A binder for this site on translation initiation factor IF-1 has to match a chemically mixed surface. Nonpolar side chains, which are favorable to bury, lie on strands and loops among polar side chains and backbone groups, which are costly to take from water unless they find new partners. Every structure and outcome described here was predicted by computation, and none was measured.

Target sequence: MIPQFRRRRKKEKSNEERLREDLAQKKESNFLQVRGTVEELLPSAMFRVRLDNGHEVLAHLSGKMRMYRIRLLPGDAVTLEMTPYDLTKGRITYRH

Starting design, a 63-residue minibinder: SSNLTPAERRESLRDIRKLIRLTGELKRELAANRRAGRRREAAKLQPQVRFLQSVLAKHLAAQ

Structure prediction before any mutation:
Amino acid sequence: MIPQFRRRRKKEKSNEERLREDLAQKKESNFLQVRGTVEELLPSAMFRVRLDNGHEVLAHLSGKMRMYRIRLLPGDAVTLEMTPYDLTKGRITYRH
Amino acid sequence: SSNLTPAERRESLRDIRKLIRLTGELKRELAANRRAGRRREAAKLQPQVRFLQSVLAKHLAAQ
């Protein structure tokens, strides 16, 4: 019997594991959604983005956008996730 | 901005509420540091407060 057929271990996700997942989702929900325009493509798949409020940030593509091989060009309108505790960085989650 | 769908408006309102809460928290921290004479800590918070206020203004204008 291979270990992967022990399906009951999957169904026995602990209450602690569920709580950790819920708390991680709550932390992610505190990110800001901010709009901006791609100004420059940078090495290592980074981007300089000018936000609608005039600030510039360094941003990278979300894992989903990397999976779909989304390409950005200067002038593209994007949505970023940011934390107010680090105003120099963001994560691009959508191309408009 | 007047053409948001109902779902887009609900999401924008959630973002606005979050921005108001975070801005308030940082403003209270800024005031506390100023009262305590912690000028370097206050100087670090001031641009963060200004940033949140400018993002909030953009979200409000989109309503």
């Amino acid at each position: 019997m291979i270990p992967q057929f022990r399906r009951r271990r999957k169904k026995e996700k602990s209450n602690e594991e569920r709580l950790r997942e819920d708390l991680a989702q709550k932390k992610e929900s505190n990110f800001l959604q901010v709009r901006g325009t791609v100004e420059e493509l940078l090495p290592s798949a980074m981007f300089r983005v000018r936000l609608d409020n005039g600030h510039e940030v360094l941003a990278h593509l979300s894992g989903k956008m990397r999976m779909y091989r989304i390409r950005l060009l200067p002038g593209d309108a994007v949505t970023l996730e940011m934390t107010p505790y680090d105003l120099t960085k963001g994560r691009i989650t959508y191309r408009h | 901005s007047s053409n948001l769908t109902p779902a887009e408006r609900r999401e924008s309102l959630r973002d606005i509420r979050k921005l108001i809460r975070l801005t308030g928290e940082l403003k209270r921290e800024l005031a506390a540091n100023r009262r305590a004479g912690r000028r370097r800590e206050a100087a670090k918070l001031q641009p963060q407060v200004r940033f949140l206020q400018s993002v909030l203004a953009k979200h409000l204008a989109a309503q």

Two binder helices met the target in the starting model. Helix 1 lay along target residues Ser29 to Gln33, while helix 2 reached target Leu32 and Gln33, the region from Leu51 to His55, and Met82, Pro84 and Leu87. Each variant was made from the running best, initially the starting design, and compared with it.

## Variant 1: F51N

F51N gave a poorer predicted binder. On binder helix 2, Phe51 had rested against target Leu51, His55, Met82 and Leu87, whereas the asparagine variant could not be placed reliably. A small polar amide is probably a poor substitute for an aromatic ring on this largely nonpolar patch.

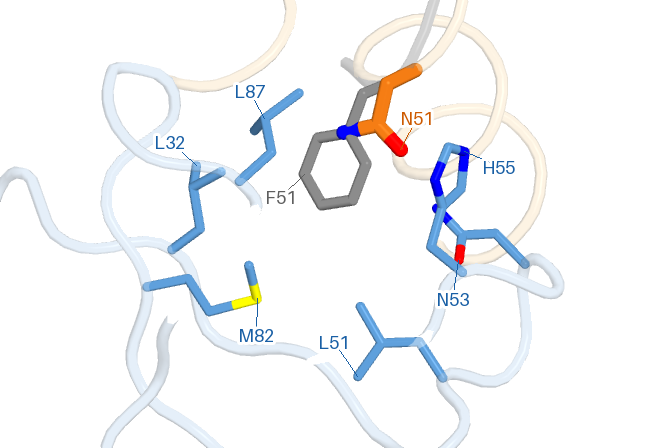
F51N overlaid on the earlier pose, with the old side chain gray, the new one orange and target residues, including Leu51, His55, Met82 and Leu87, blue. In every panel, a dashed line is a polar contact in that particular model; the text counts only contacts that most of the models share.

## Variant 2: D15L

Predicted affinity decreased with D15L. Asp15, on binder helix 1, had lain against target Gln33, and with leucine the binding arrangement became uncertain. Leucine's side chain cannot form hydrogen bonds, which may suit this polar neighbor poorly.

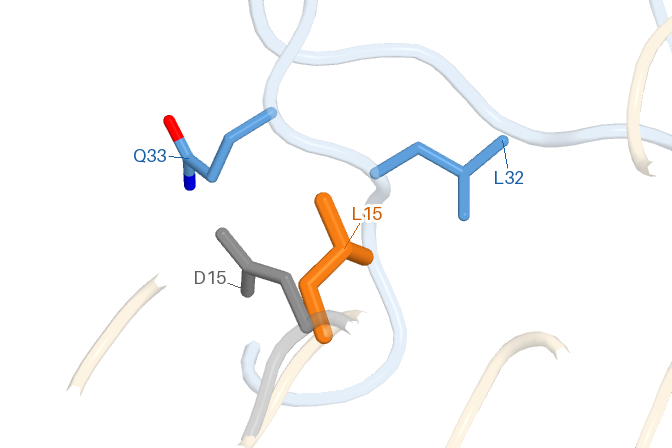
D15L overlaid on the earlier pose, beside target Leu32 and Gln33.

## Variant 3: R21P

R21P came out behind in the prediction. Binder Arg21 had only grazed target Asn30, yet its replacement left no dependable model of the complex. Proline lacks the backbone amide hydrogen that a helix needs, so distortion of helix 1 is a likelier cause than loss of that light contact.

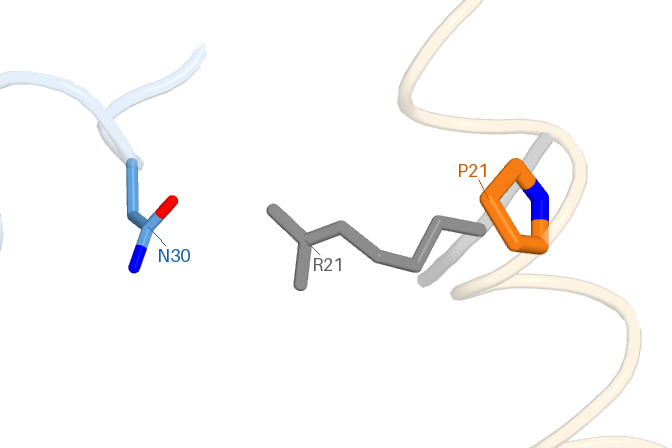
R21P overlaid on the earlier pose, near target Asn30.

## Variant 4: L52Y

The L52Y variant was a poorer predicted binder. Leu52, on binder helix 2, had fitted against target Leu32 and Pro84, and with tyrosine the binder's position was unresolved. The larger, rigid ring may have needed more room than these nonpolar residues allowed.

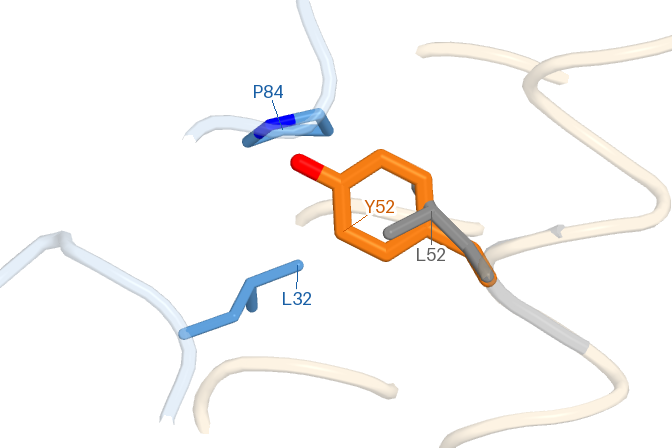
L52Y overlaid on the earlier pose, with target Leu32 and Pro84.

## Variant 5: F51L

With F51L, predicted affinity decreased, and the starting design remained the running best. No reliable arrangement emerged to replace the ring's contacts with target Leu51, His55, Met82 and Leu87. Since leucine is also nonpolar, the patch seems to need the breadth or flatness of phenylalanine as well as its hydrophobicity.

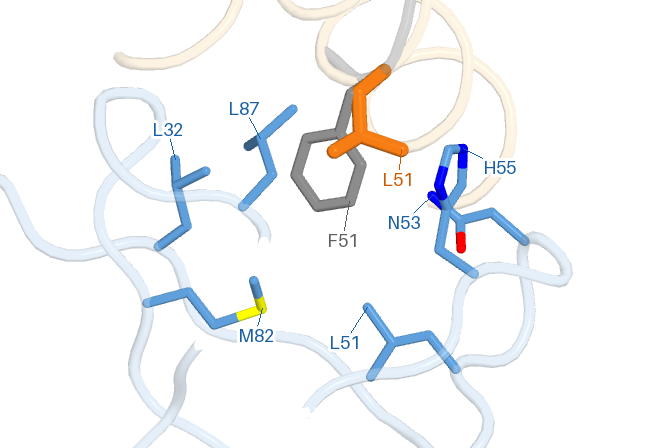
F51L overlaid on the earlier pose, among target Leu51, His55, Met82 and Leu87.

## Variant 6: D15Q

D15Q gave a better predicted binder and became the running best. Binder Gln15 kept the contact that aspartate had made with target Gln33 and added a hydrogen bond to that residue's backbone. Glutamine is one methylene longer, which probably brought its polar end within reach.

Hydrogen bonds also appeared from binder Glu11 to target Gln33, and from binder Gln48 to the backbone of target Pro84. Binder Lys18 moved a hydrogen bond from the backbone of target Ser29 to that of Glu28 and lost contact with target Asn30.

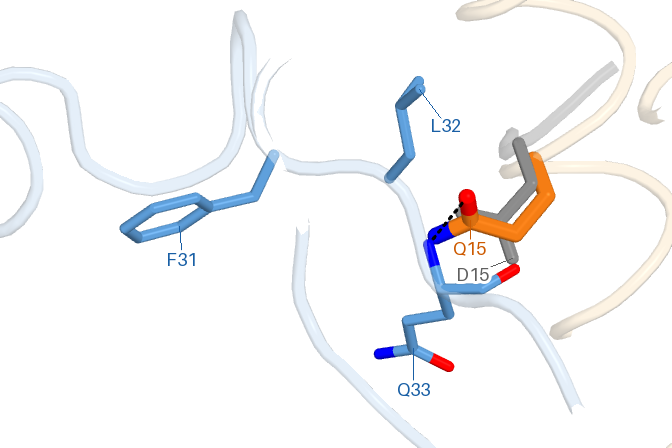
D15Q beside target Phe31, Leu32 and Gln33.

## Variant 7: F51T

F51T came out far behind the new running best in the prediction. Binder Phe51 had still covered target Leu51, His55, Met82 and Leu87, and the threonine variant found no well-defined placement. Threonine is short, partly polar and branched near the backbone, so it may both leave the patch exposed and sit poorly in a helix.

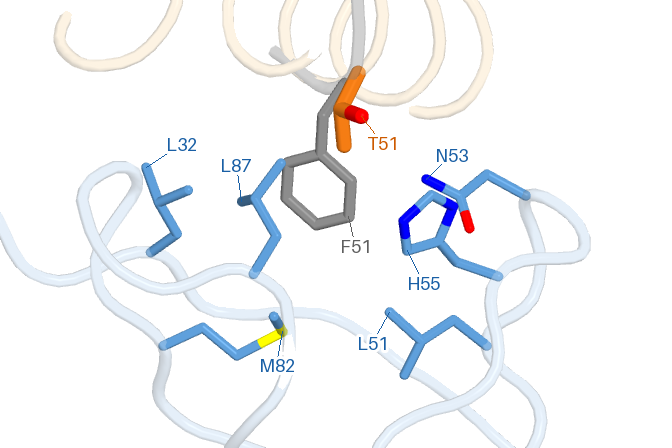
F51T overlaid on the earlier pose, facing target Leu51, His55, Met82 and Leu87.

## Variant 8: F51R

Predicted affinity decreased sharply with F51R. The complex could no longer be modelled with confidence once arginine replaced the ring facing target Leu51, His55, Met82 and Leu87. Size alone was apparently insufficient: arginine is large, but it is flexible and carries a charge that is costly to bury.

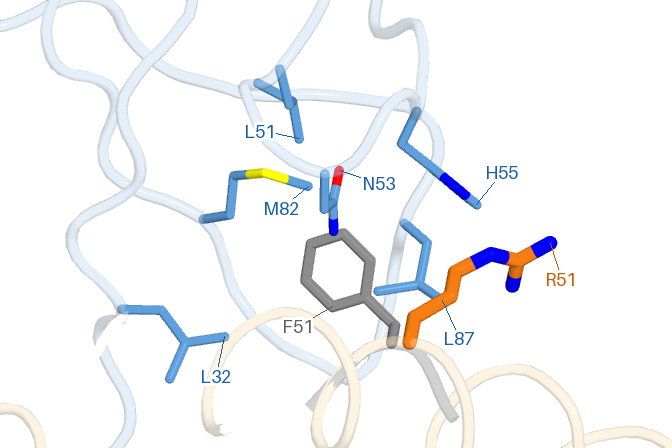
F51R overlaid on the earlier pose, near target Leu51, His55, Met82 and Leu87.

## Variant 9: L52F

L52F produced a much poorer predicted binder. Leucine had contacted target Leu32 and Pro84, but no trustworthy contacts could be assigned to phenylalanine. Taken with L52Y, this suggests that aromatic bulk was the difficulty at binder position 52, with or without a hydroxyl group.

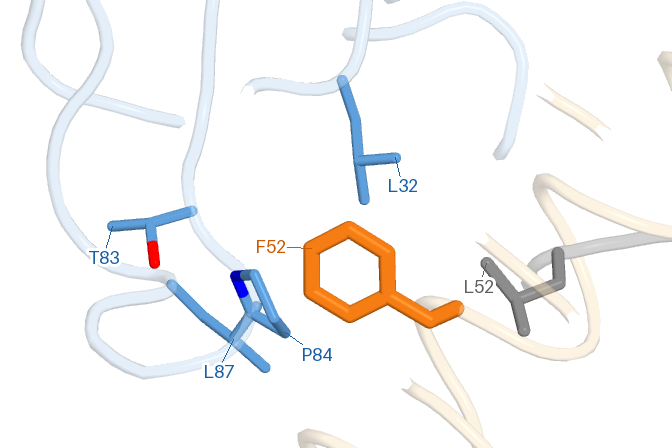
L52F with target Leu32, Thr83, Pro84 and Leu87.

## Variant 10: K58L

Predicted affinity increased greatly with K58L, which was carried forward alongside D15Q. Lys58, on binder helix 2, had touched target Asp52 and hydrogen-bonded to its backbone. Leucine gave up that bond but lay against both Asp52 and Asn53 of the target.

Elsewhere, binder Gln15 gained contact with target Leu32, binder Lys18 recovered its bond to the backbone of target Ser29, and binder Gln48 lost its packing against target Pro84. Removing a lysine beside an aspartate might look unfavorable, but exposed polar interactions compete with water. Leucine plausibly covered this loop more snugly, with less flexibility to lose.

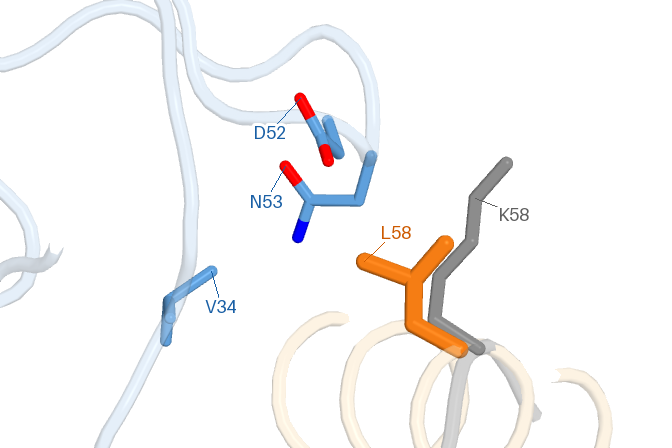
K58L beside target Val34, Asp52 and Asn53.

## Variant 11: Q15E

Q15E left predicted affinity essentially unchanged and was not kept. Glutamate preserved the contact with target Gln33 and the bond to its backbone, though not the contact with target Leu32. Binder Glu11 lost its interactions with target Gln33, and binder Lys18 its bond to target Ser29, while binder Leu26 and Phe51 gained contacts with target Tyr85 and Leu32, respectively. Length and polarity appear to matter more than charge at binder position 15.

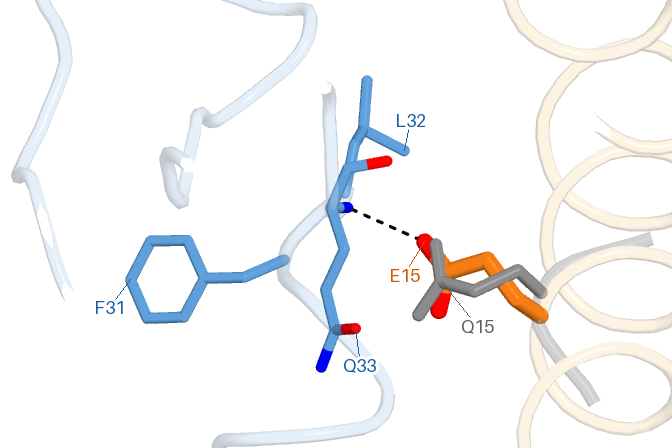
Q15E next to target Phe31, Leu32 and Gln33.

## Variant 12: L60R

L60R came out level in the prediction, so the running best stayed as it was. Neither leucine nor arginine at this position on binder helix 2 made a persistent contact with the target, which probably explains why so large a chemical change was tolerated.

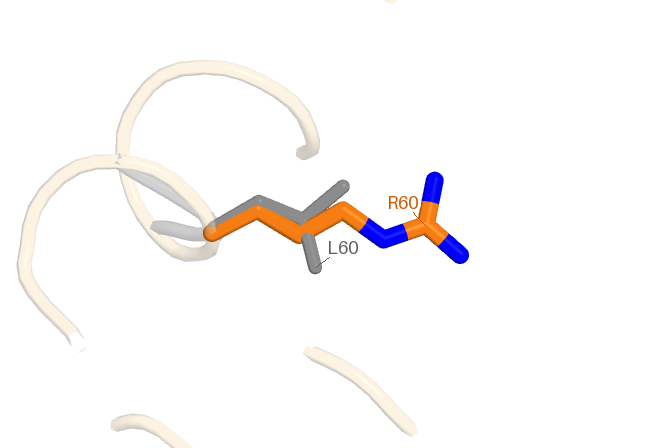
L60R, with no target residue close enough to be drawn.

## Variant 13: G24A

The G24A variant was a comparable predicted binder and was not carried forward. Position 24, on binder helix 1, had no consistent target contact before or after. Alanine generally favors a helix more than glycine does, but no benefit was evident here.

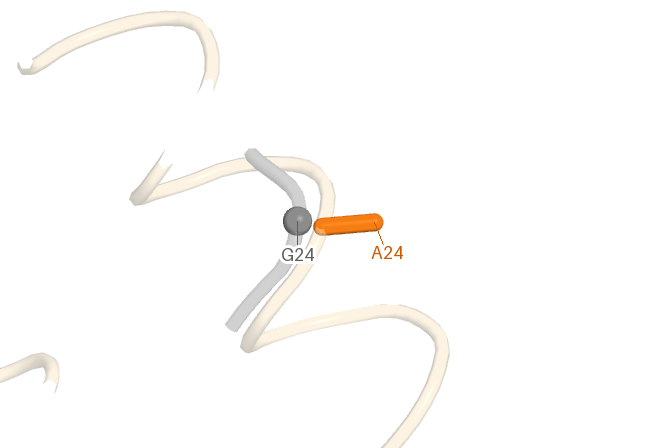
G24A, with no target residue near enough to appear.

## Variant 14: L52I

Predicted affinity held about steady with L52I, and leucine was retained. Isoleucine met the same target residues, Leu32 and Pro84, and binder Arg21 gained a hydrogen bond to target Asn30. Unlike the aromatic rings, an aliphatic side chain of leucine's volume seemed to fit despite its different branching.

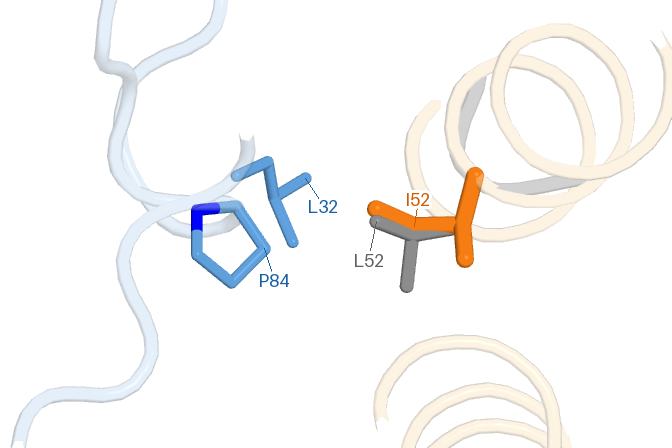
L52I against target Leu32 and Pro84.

## Variant 15: Q15S

Q15S came out behind in the prediction. Binder Gln15 had contacted target Leu32 and Gln33 and bonded to the latter's backbone, whereas serine only brushed Gln33. Binder Glu11 also lost its packing against target Gln33. Serine is polar but, like aspartate, was probably too short to reach the strand's backbone.

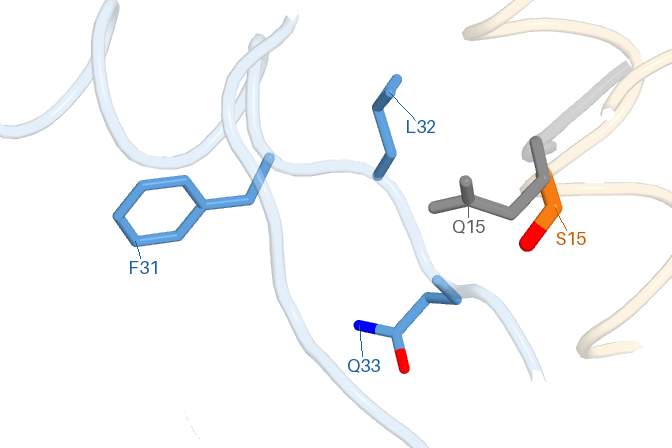
Q15S near target Phe31, Leu32 and Gln33.

## Variant 16: L19A

L19A yielded a better predicted binder and joined the running best. Leu19, on binder helix 1, had leaned on target Leu32, which alanine scarcely reached. However, binder Lys18 and Leu22 now contacted target Leu32, and Leu22 also met target Asn30.

Binder Gln15 lost its contact with target Leu32, and binder Lys18 and Gln48 lost their bonds to the backbones of target Ser29 and Pro84, respectively. The smaller side chain may have let its neighbors settle around target Leu32, outweighing those losses.

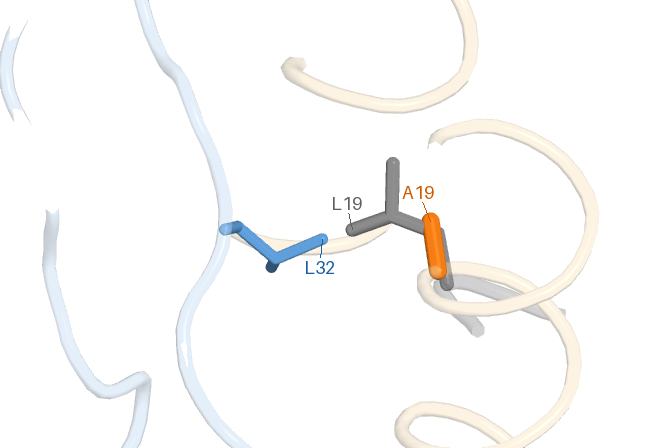
L19A beside target Leu32.

## Variant 17: L52V

L52V came out ahead in the prediction and was kept. Valine maintained the contacts with target Leu32 and Pro84, while binder Val55 gained contact with target Leu32 and binder Gln48 lost contact with target Leu87. A smaller aliphatic residue may have let helix 2 fit more closely, consistent with the neutral result for isoleucine and the losses with aromatic rings. Valine was tested only with binder Ala19 present, so its benefit could depend on that replacement.

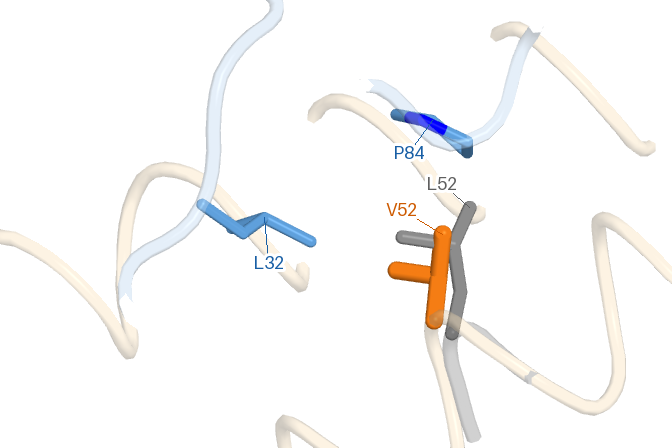
L52V against target Leu32 and Pro84.

## The overall best design

The best design was D15Q+L19A+L52V+K58L, a far better predicted binder than the starting design, with a confidently modelled interface.

Final sequence: SSNLTPAERRESLRQIRKAIRLTGELKRELAANRRAGRRREAAKLQPQVRFVQSVLALHLAAQ

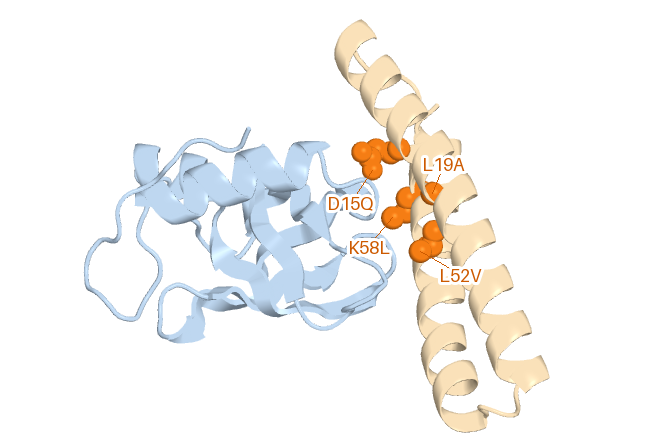
The whole final complex, with the target pale blue, the binder pale orange and the side chains that differ from the start as orange spheres.

## What the predictions favored

On binder helix 2, the predictions favored phenylalanine at 51 over target Leu51, His55, Met82 and Leu87, a compact aliphatic residue at 52 against target Leu32 and Pro84, and leucine over lysine at 58 beside target Asp52 and Asn53. On helix 1, they favored a polar side chain at 15 long enough to reach the backbone of target Gln33, either glutamine or glutamate, and alanine over leucine at 19.

In the final model, binder Leu22, Leu26 and Val55 added nonpolar contacts, and binder Glu11, Lys18, Ser54 and His59 added hydrogen bonds, although none of these was varied. The predictions argued against smaller or charged substitutes for binder Phe51, aromatic rings at 52, short or nonpolar residues at 15, and proline at 21. Overall, they favored a broad ring on the target's nonpolar patch, small side chains at binder positions 19 and 52 beside target Leu32, and hydrogen bonds to the adjoining backbone.